The target is an anti-sigma factor antagonist from Eubacteriales, or possibly one domain of it. The site spans several strands, neighbouring helices and connecting loops, and the binder is a nanobody. All structures and effects described here are computed predictions, not verified by measurement.

Target sequence: MLNISKTQNGNPTILAVKGRLDTITSKKLADEFEELFKSGTNALIIDCASLNYLSSAGLRVLMMAQKRLSTTGGSLIIKNCSETVYEIFKTTGFTNIMQIMT

Starting binder: QVQLAETGGGLVQPGGARTLSCAASESLYRFVRTGWYRQAPGKPRELVAEIDIEGRTKYGDSLKGRFTISRDNAANTVNLQMNNLAPEDTALYYCNAQRNLFGRAQDYWGQGTQVTVSS

Numbering is sequential along each chain, with no antibody scheme. At the start, the binder's CDR1 reaches the target's N11, S75 and Q99, its CDR2 lies against I45, I77 and K79, and its CDR3 follows T95 to Q99. Mutations are always in the binder, and each variant is built on and compared with the best design so far.

In CDR3, L101 packs against the target's M98 and Q99, while G103 grazes its Y86 and T95. Does the L101->Y, G103->R variant show enhanced predicted affinity over the starting design? Yes, enhanced, and both mutations are kept. The tyrosine covers the target's N96, I97, M98 and Q99, while the arginine only brushes Y86. The ring's wider coverage may help, though the two effects cannot be separated.

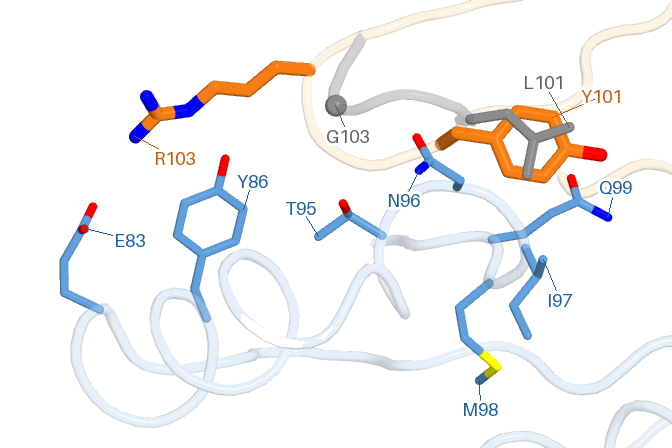
L101->Y and G103->R near the target's Y86 and T95 to Q99, with old side chains gray, new ones orange and target residues blue. Each close-up shows one of several predicted models, with close polar atoms joined by dashes; some don't hold up in repeat predictions, and the text doesn't count them.

The binder's S27 skims the target's G73, and its F102 rests on the target's Y86, T95, M98 and I100. Do S27->D and F102->L improve predicted binding? No, it is far worse, and both are dropped. The model cannot place this variant with confidence, so no contacts explain the loss.

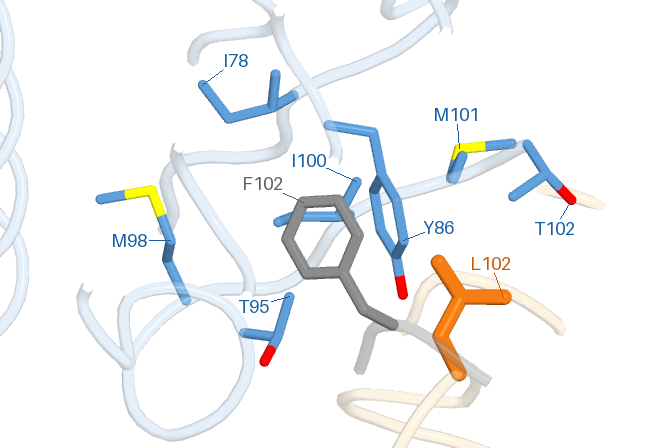
F102->L beside the target's Y86, T95, M98 and I100.

With F102 still on that patch and the binder's R99 against the target's Q99, would the R99->K, F102->N variant be expected to bind more weakly or more strongly? More strongly, most likely, and it becomes the best design so far. The lysine keeps the Q99 contact. The asparagine gives up most of the ring's packing but hydrogen-bonds to the target's T95 and N96, suggesting that a small amide suits these polar neighbours, although the lysine may contribute.

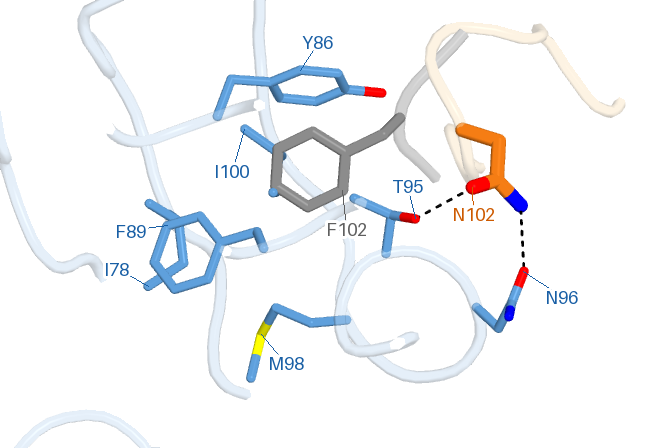
F102->N among the target's Y86, T95, N96 and M98.

In CDR1, R30 hydrogen-bonds to the target's backbone at S70, G74 and Q99 and leans on G73; the binder's Y101 covers the target's N96 to Q99. Does R30->H with Y101->Q enhance predicted affinity? No, it is greatly diminished, and neither stays. The histidine bonds to the backbone of G73 and Q99, while the glutamine trades the ring's packing for a hydrogen bond to N96's backbone. Lost reach and lost coverage are both plausible costs.

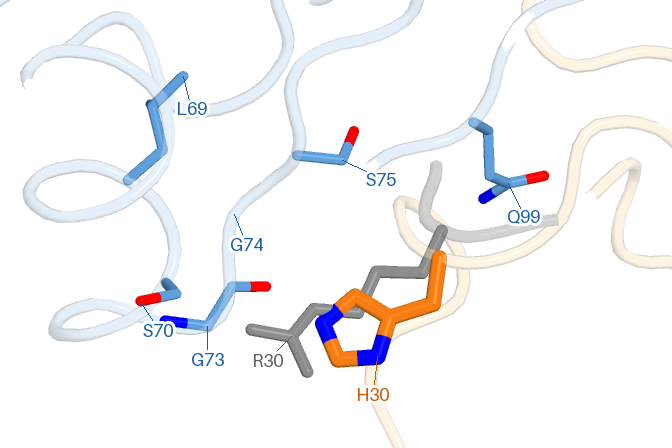
R30->H beside the target's S70, G73, G74 and Q99.

Starting from those same contacts, do R30->P and Y101->V make the binder bind better in the model? No, it binds far worse, and the pair is discarded. Proline retains only the backbone bond to the target's Q99, and valine hardly reaches T95 and N96. Proline cannot donate hydrogen bonds and valine is short, so either could be responsible.

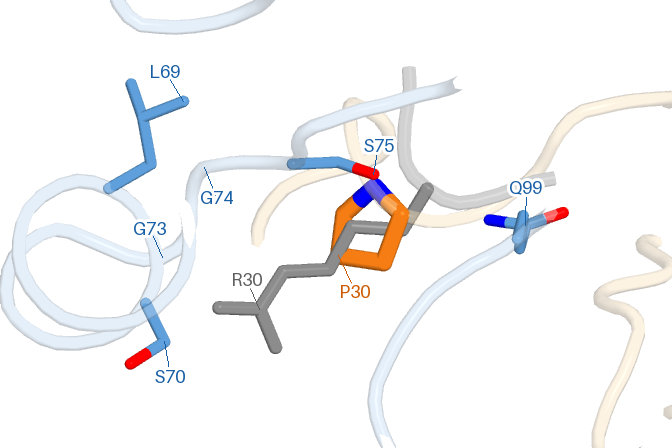
R30->P near the target's G73, G74 and Q99.

The binder's Y29 lies on the target's N11, P12 and A43, with hydrogen bonds to N11 and S75, while its I53 packs on the target's I45 and M101. Would the Y29->D, I53->T variant bind more weakly or more strongly? Far more weakly, the model predicts, so it is set aside. The aspartate still bonds to N11 and S75 and touches A43, but the threonine only grazes its neighbours. Both mutations remove hydrophobic surface, a likely cost.

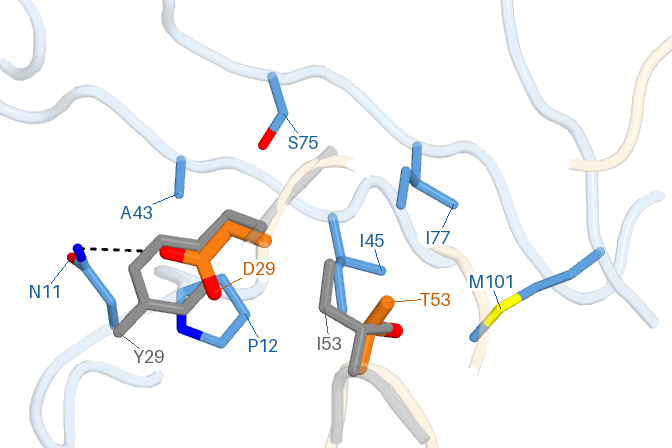
Y29->D and I53->T facing the target's N11, A43, I45 and M101.

Does I53->H alone, replacing the isoleucine that meets the target's I45 and M101, enhance predicted affinity? No, it is comparable, and I53 stays. The histidine packs on I45 and I77, so this patch seems to accept a somewhat polar side chain with enough bulk to reach it.

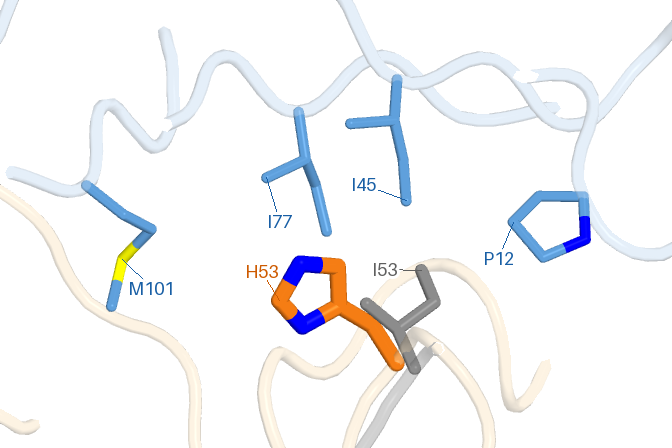
I53->H against the target's I45, I77 and M101.

Does Y29->L, replacing the ring on the target's N11, P12 and A43, improve predicted binding? Yes, binding goes up, and the leucine is carried forward. It loses P12 and the hydrogen bond to N11, but keeps the packing on N11 and A43 and its backbone bond to S75. The binder's R30 now packs on the target's S75, and framework residue N73 on N11. A compact hydrophobic side chain may let these neighbours settle closer.

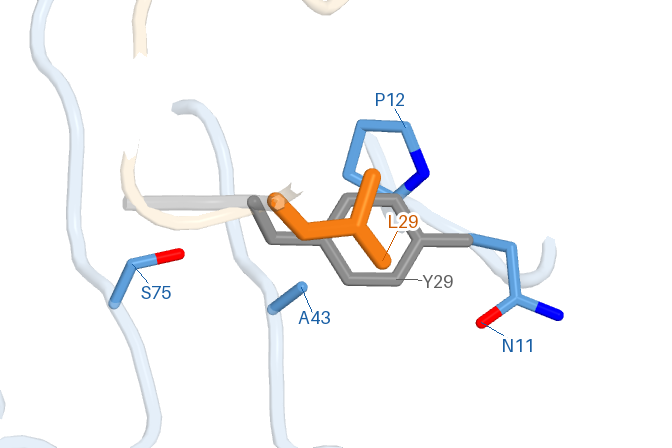
Y29->L beside the target's N11, P12, A43 and S75.

The binder's L29 now meets the target's N11 and A43, its Y101 covers N96 to Q99, and its N102 bonds to T95 and N96. Would L29->Y, Y101->V and N102->Y together weaken or strengthen predicted binding? Weaken it greatly, most likely, and none is kept. With tyrosine back at 29, the packing gained by the binder's R30 and N73 disappears. The valine scarcely touches the target's T95, and the new Y102 rests on T95 without the asparagine's hydrogen bonds. Each loss may contribute.

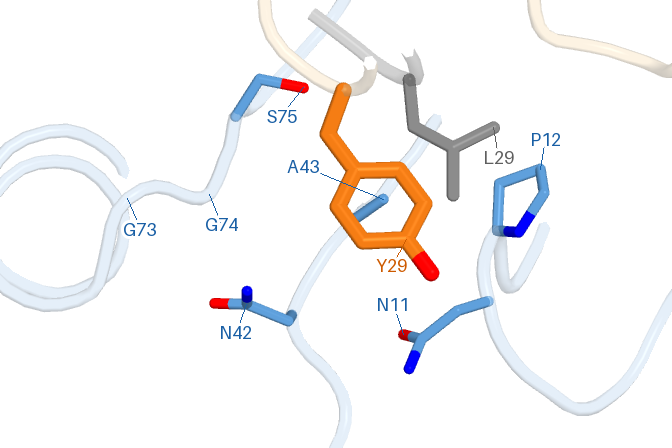
L29->Y near the target's N11, A43 and S75.

The binder's S27 still skims the target's G73, while its R103 now forms a salt bridge with the target's E83 and packs on Y86. Does the S27->L, R103->N variant show enhanced predicted affinity? No, it is much diminished, and both are rejected. The leucine finds no stable contact, and the asparagine meets Y86 and T102 but loses the salt bridge. The whole binder shifts, with its F31 taking over the target's A43 and S75 from L29. Either mutation could drive this.

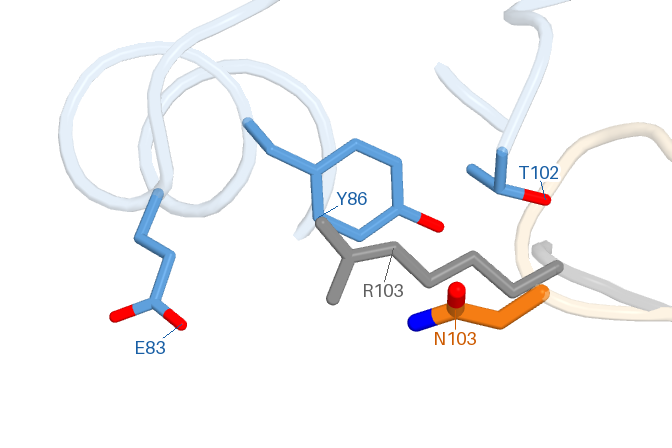
R103->N near the target's E83, Y86 and T102.

In CDR1, L29 sits on the target's N11 and A43, and V32 on its I77, Q99 and M101. Do L29->E and V32->I improve modelled binding? No, it is worse, so neither is adopted. The isoleucine keeps valine's partners. The glutamate hydrogen-bonds to N11, but the binder's R30 and N73 lose their packing on the target's S75 and N11. A charge at 29 is the likelier cost, though it is not isolated.

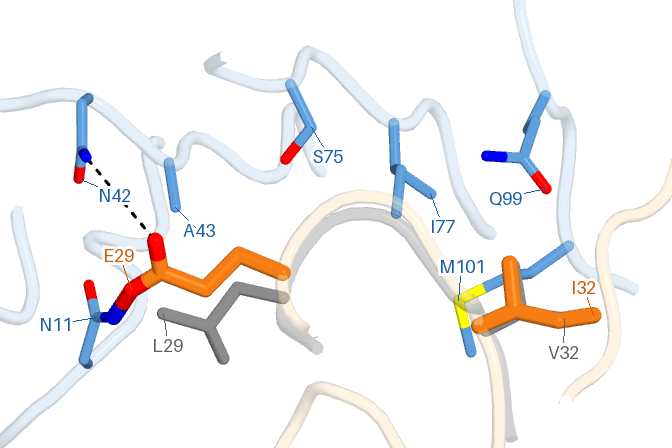
L29->E and V32->I along the target's N11, A43, I77 and M101.

The binder's R30 bonds to the target's G74 and Q99, its V32 packs on I77, Q99 and M101, and its I53 on I45 and M101. Would the R30->Q, V32->T, I53->M variant bind more weakly or more strongly? More weakly, by prediction, and it is dropped. The glutamine keeps arginine's contacts and adds a bond to G73, the threonine loses Q99, and the methionine exchanges M101 for I77. These modest differences do not clearly explain the decline.

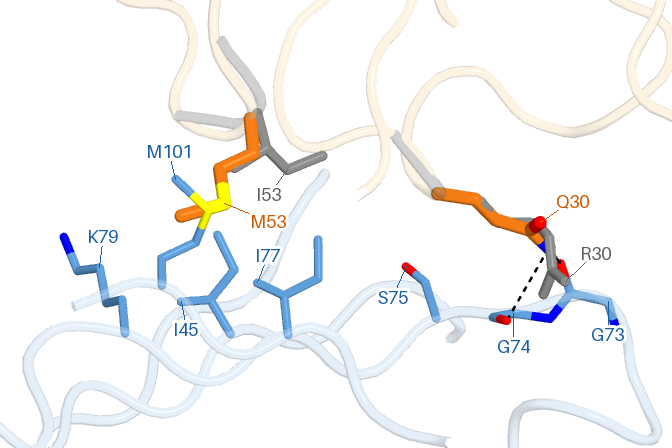
I53->M and R30->Q near the target's I45, G73, G74 and I77.

The binder's E54 packs on the target's I14 and forms a salt bridge with K79, its N100 makes a backbone bond to the target's Q99, and its D107 has no lasting contact. Do E54->D, N100->Q and D107->H enhance predicted affinity? Yes, and all three join the best design so far. The aspartate keeps the salt bridge, and the histidine also lacks a stable partner. The glutamine adds packing on the target's M101 and hydrogen bonds to T102, while the binder's R33 and D52 gain contacts with that same tail. Glutamine's extra reach is a plausible, unproven cause.

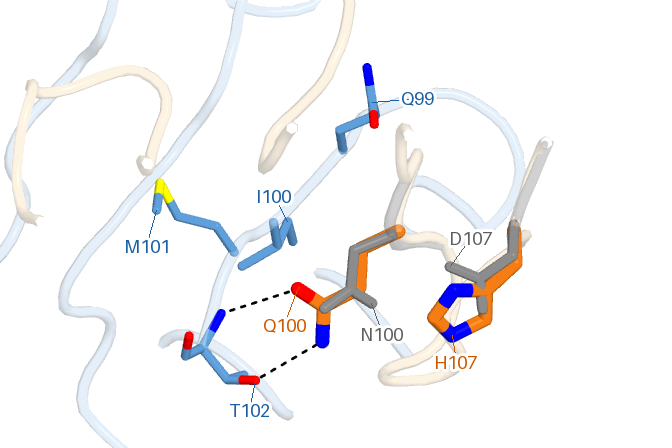
N100->Q and D107->H, shown with the target's Q99 to T102.

The binder's R103 pairs with the target's E83 and lies on Y86. Does R103->Y improve predicted binding? No, it is worse, and the arginine stays. The tyrosine packs on Y86 and the target's T102, with a backbone bond to Y86, but cannot form the salt bridge. As this is the only mutation, the charge pair probably outweighs the added contacts.

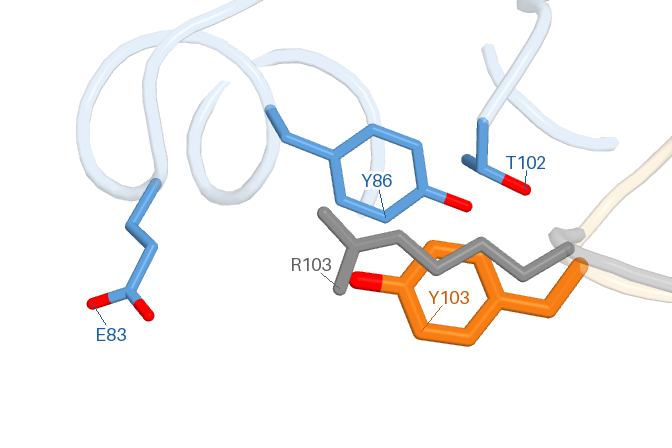
R103->Y beside the target's E83, Y86 and T102.

The binder's R30 bonds to the target's G73, G74 and Q99, and its D52 touches the target's M101. Would R30->P with D52->E bind more weakly or more strongly? Much more weakly, the model suggests, and both are discarded. No reliable pose emerges, so the cause is uncertain, though the earlier variant with proline at 30 also fared poorly.

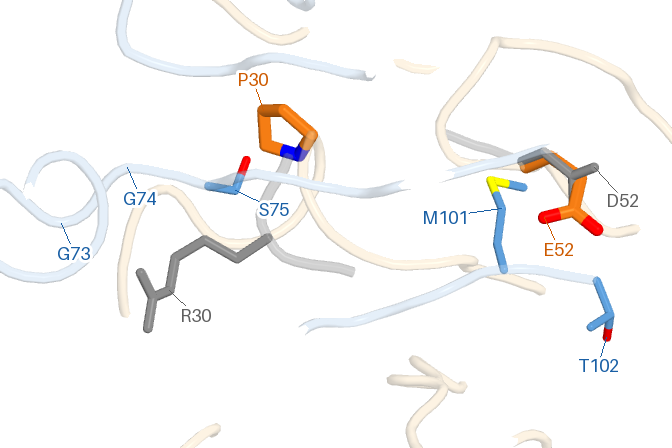
R30->P and D52->E laid onto the earlier design's pose, near the target's G73, G74 and M101.

The binder's L29 packs on the target's N11 and A43, its F31 grazes I77, and its I53 covers I45, I77 and M101. Does the L29->N, F31->I, I53->T variant show enhanced predicted affinity? No, it is sharply diminished, and none is retained. The asparagine loses N11, the isoleucine has no steady partner, and both the threonine and the binder's Q100 lose the target's M101. Thinner hydrophobic packing is a likely reason.

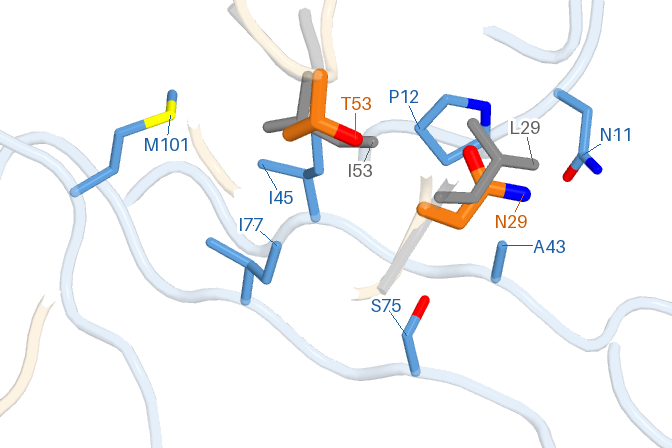
L29->N and I53->T facing the target's N11, A43, I45 and I77.

The best design overall carries Y29->L, E54->D, R99->K, N100->Q, L101->Y, F102->N, G103->R and D107->H. It is predicted to bind far better than the start, with a confidently modelled interface.

Final binder: QVQLAETGGGLVQPGGARTLSCAASESLLRFVRTGWYRQAPGKPRELVAEIDIDGRTKYGDSLKGRFTISRDNAANTVNLQMNNLAPEDTALYYCNAQKQYNRRAQHYWGQGTQVTVSS

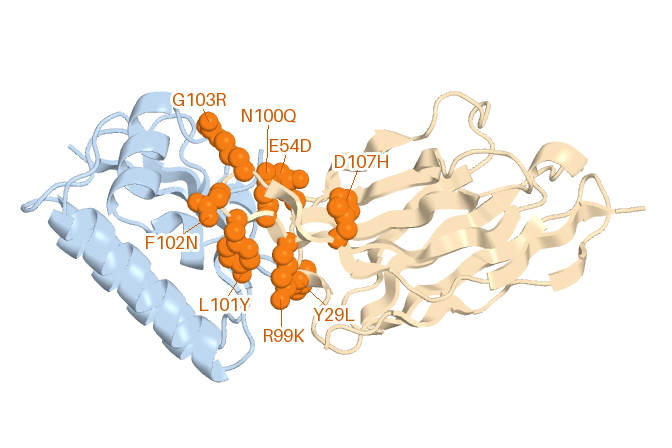
The final complex, with the target pale blue, the binder pale orange and side chains that differ from the start as orange spheres.

In CDR1 and CDR2, the predictions favor compact hydrophobic side chains: leucine at binder position 29 against the target's N11 and A43, and valine at 32 and isoleucine at 53 over its I45, I77 and M101, with histidine tolerated at 53. Arginine at binder position 30 bonds to the target's backbone at G73 and G74, and an acid at 54 pairs with its K79. In CDR3, they favor glutamine at 100 reaching the target's M101 and T102, tyrosine at 101 across its N96 to Q99, asparagine at 102 for its T95 and N96, and arginine at 103 for its E83.

They argue against losing the positive charge at binder position 103 or returning to tyrosine at 29. Acids or asparagine at 29, proline at 30, threonine at 53 and valine at 101 also look best avoided, though these were tried only alongside other mutations.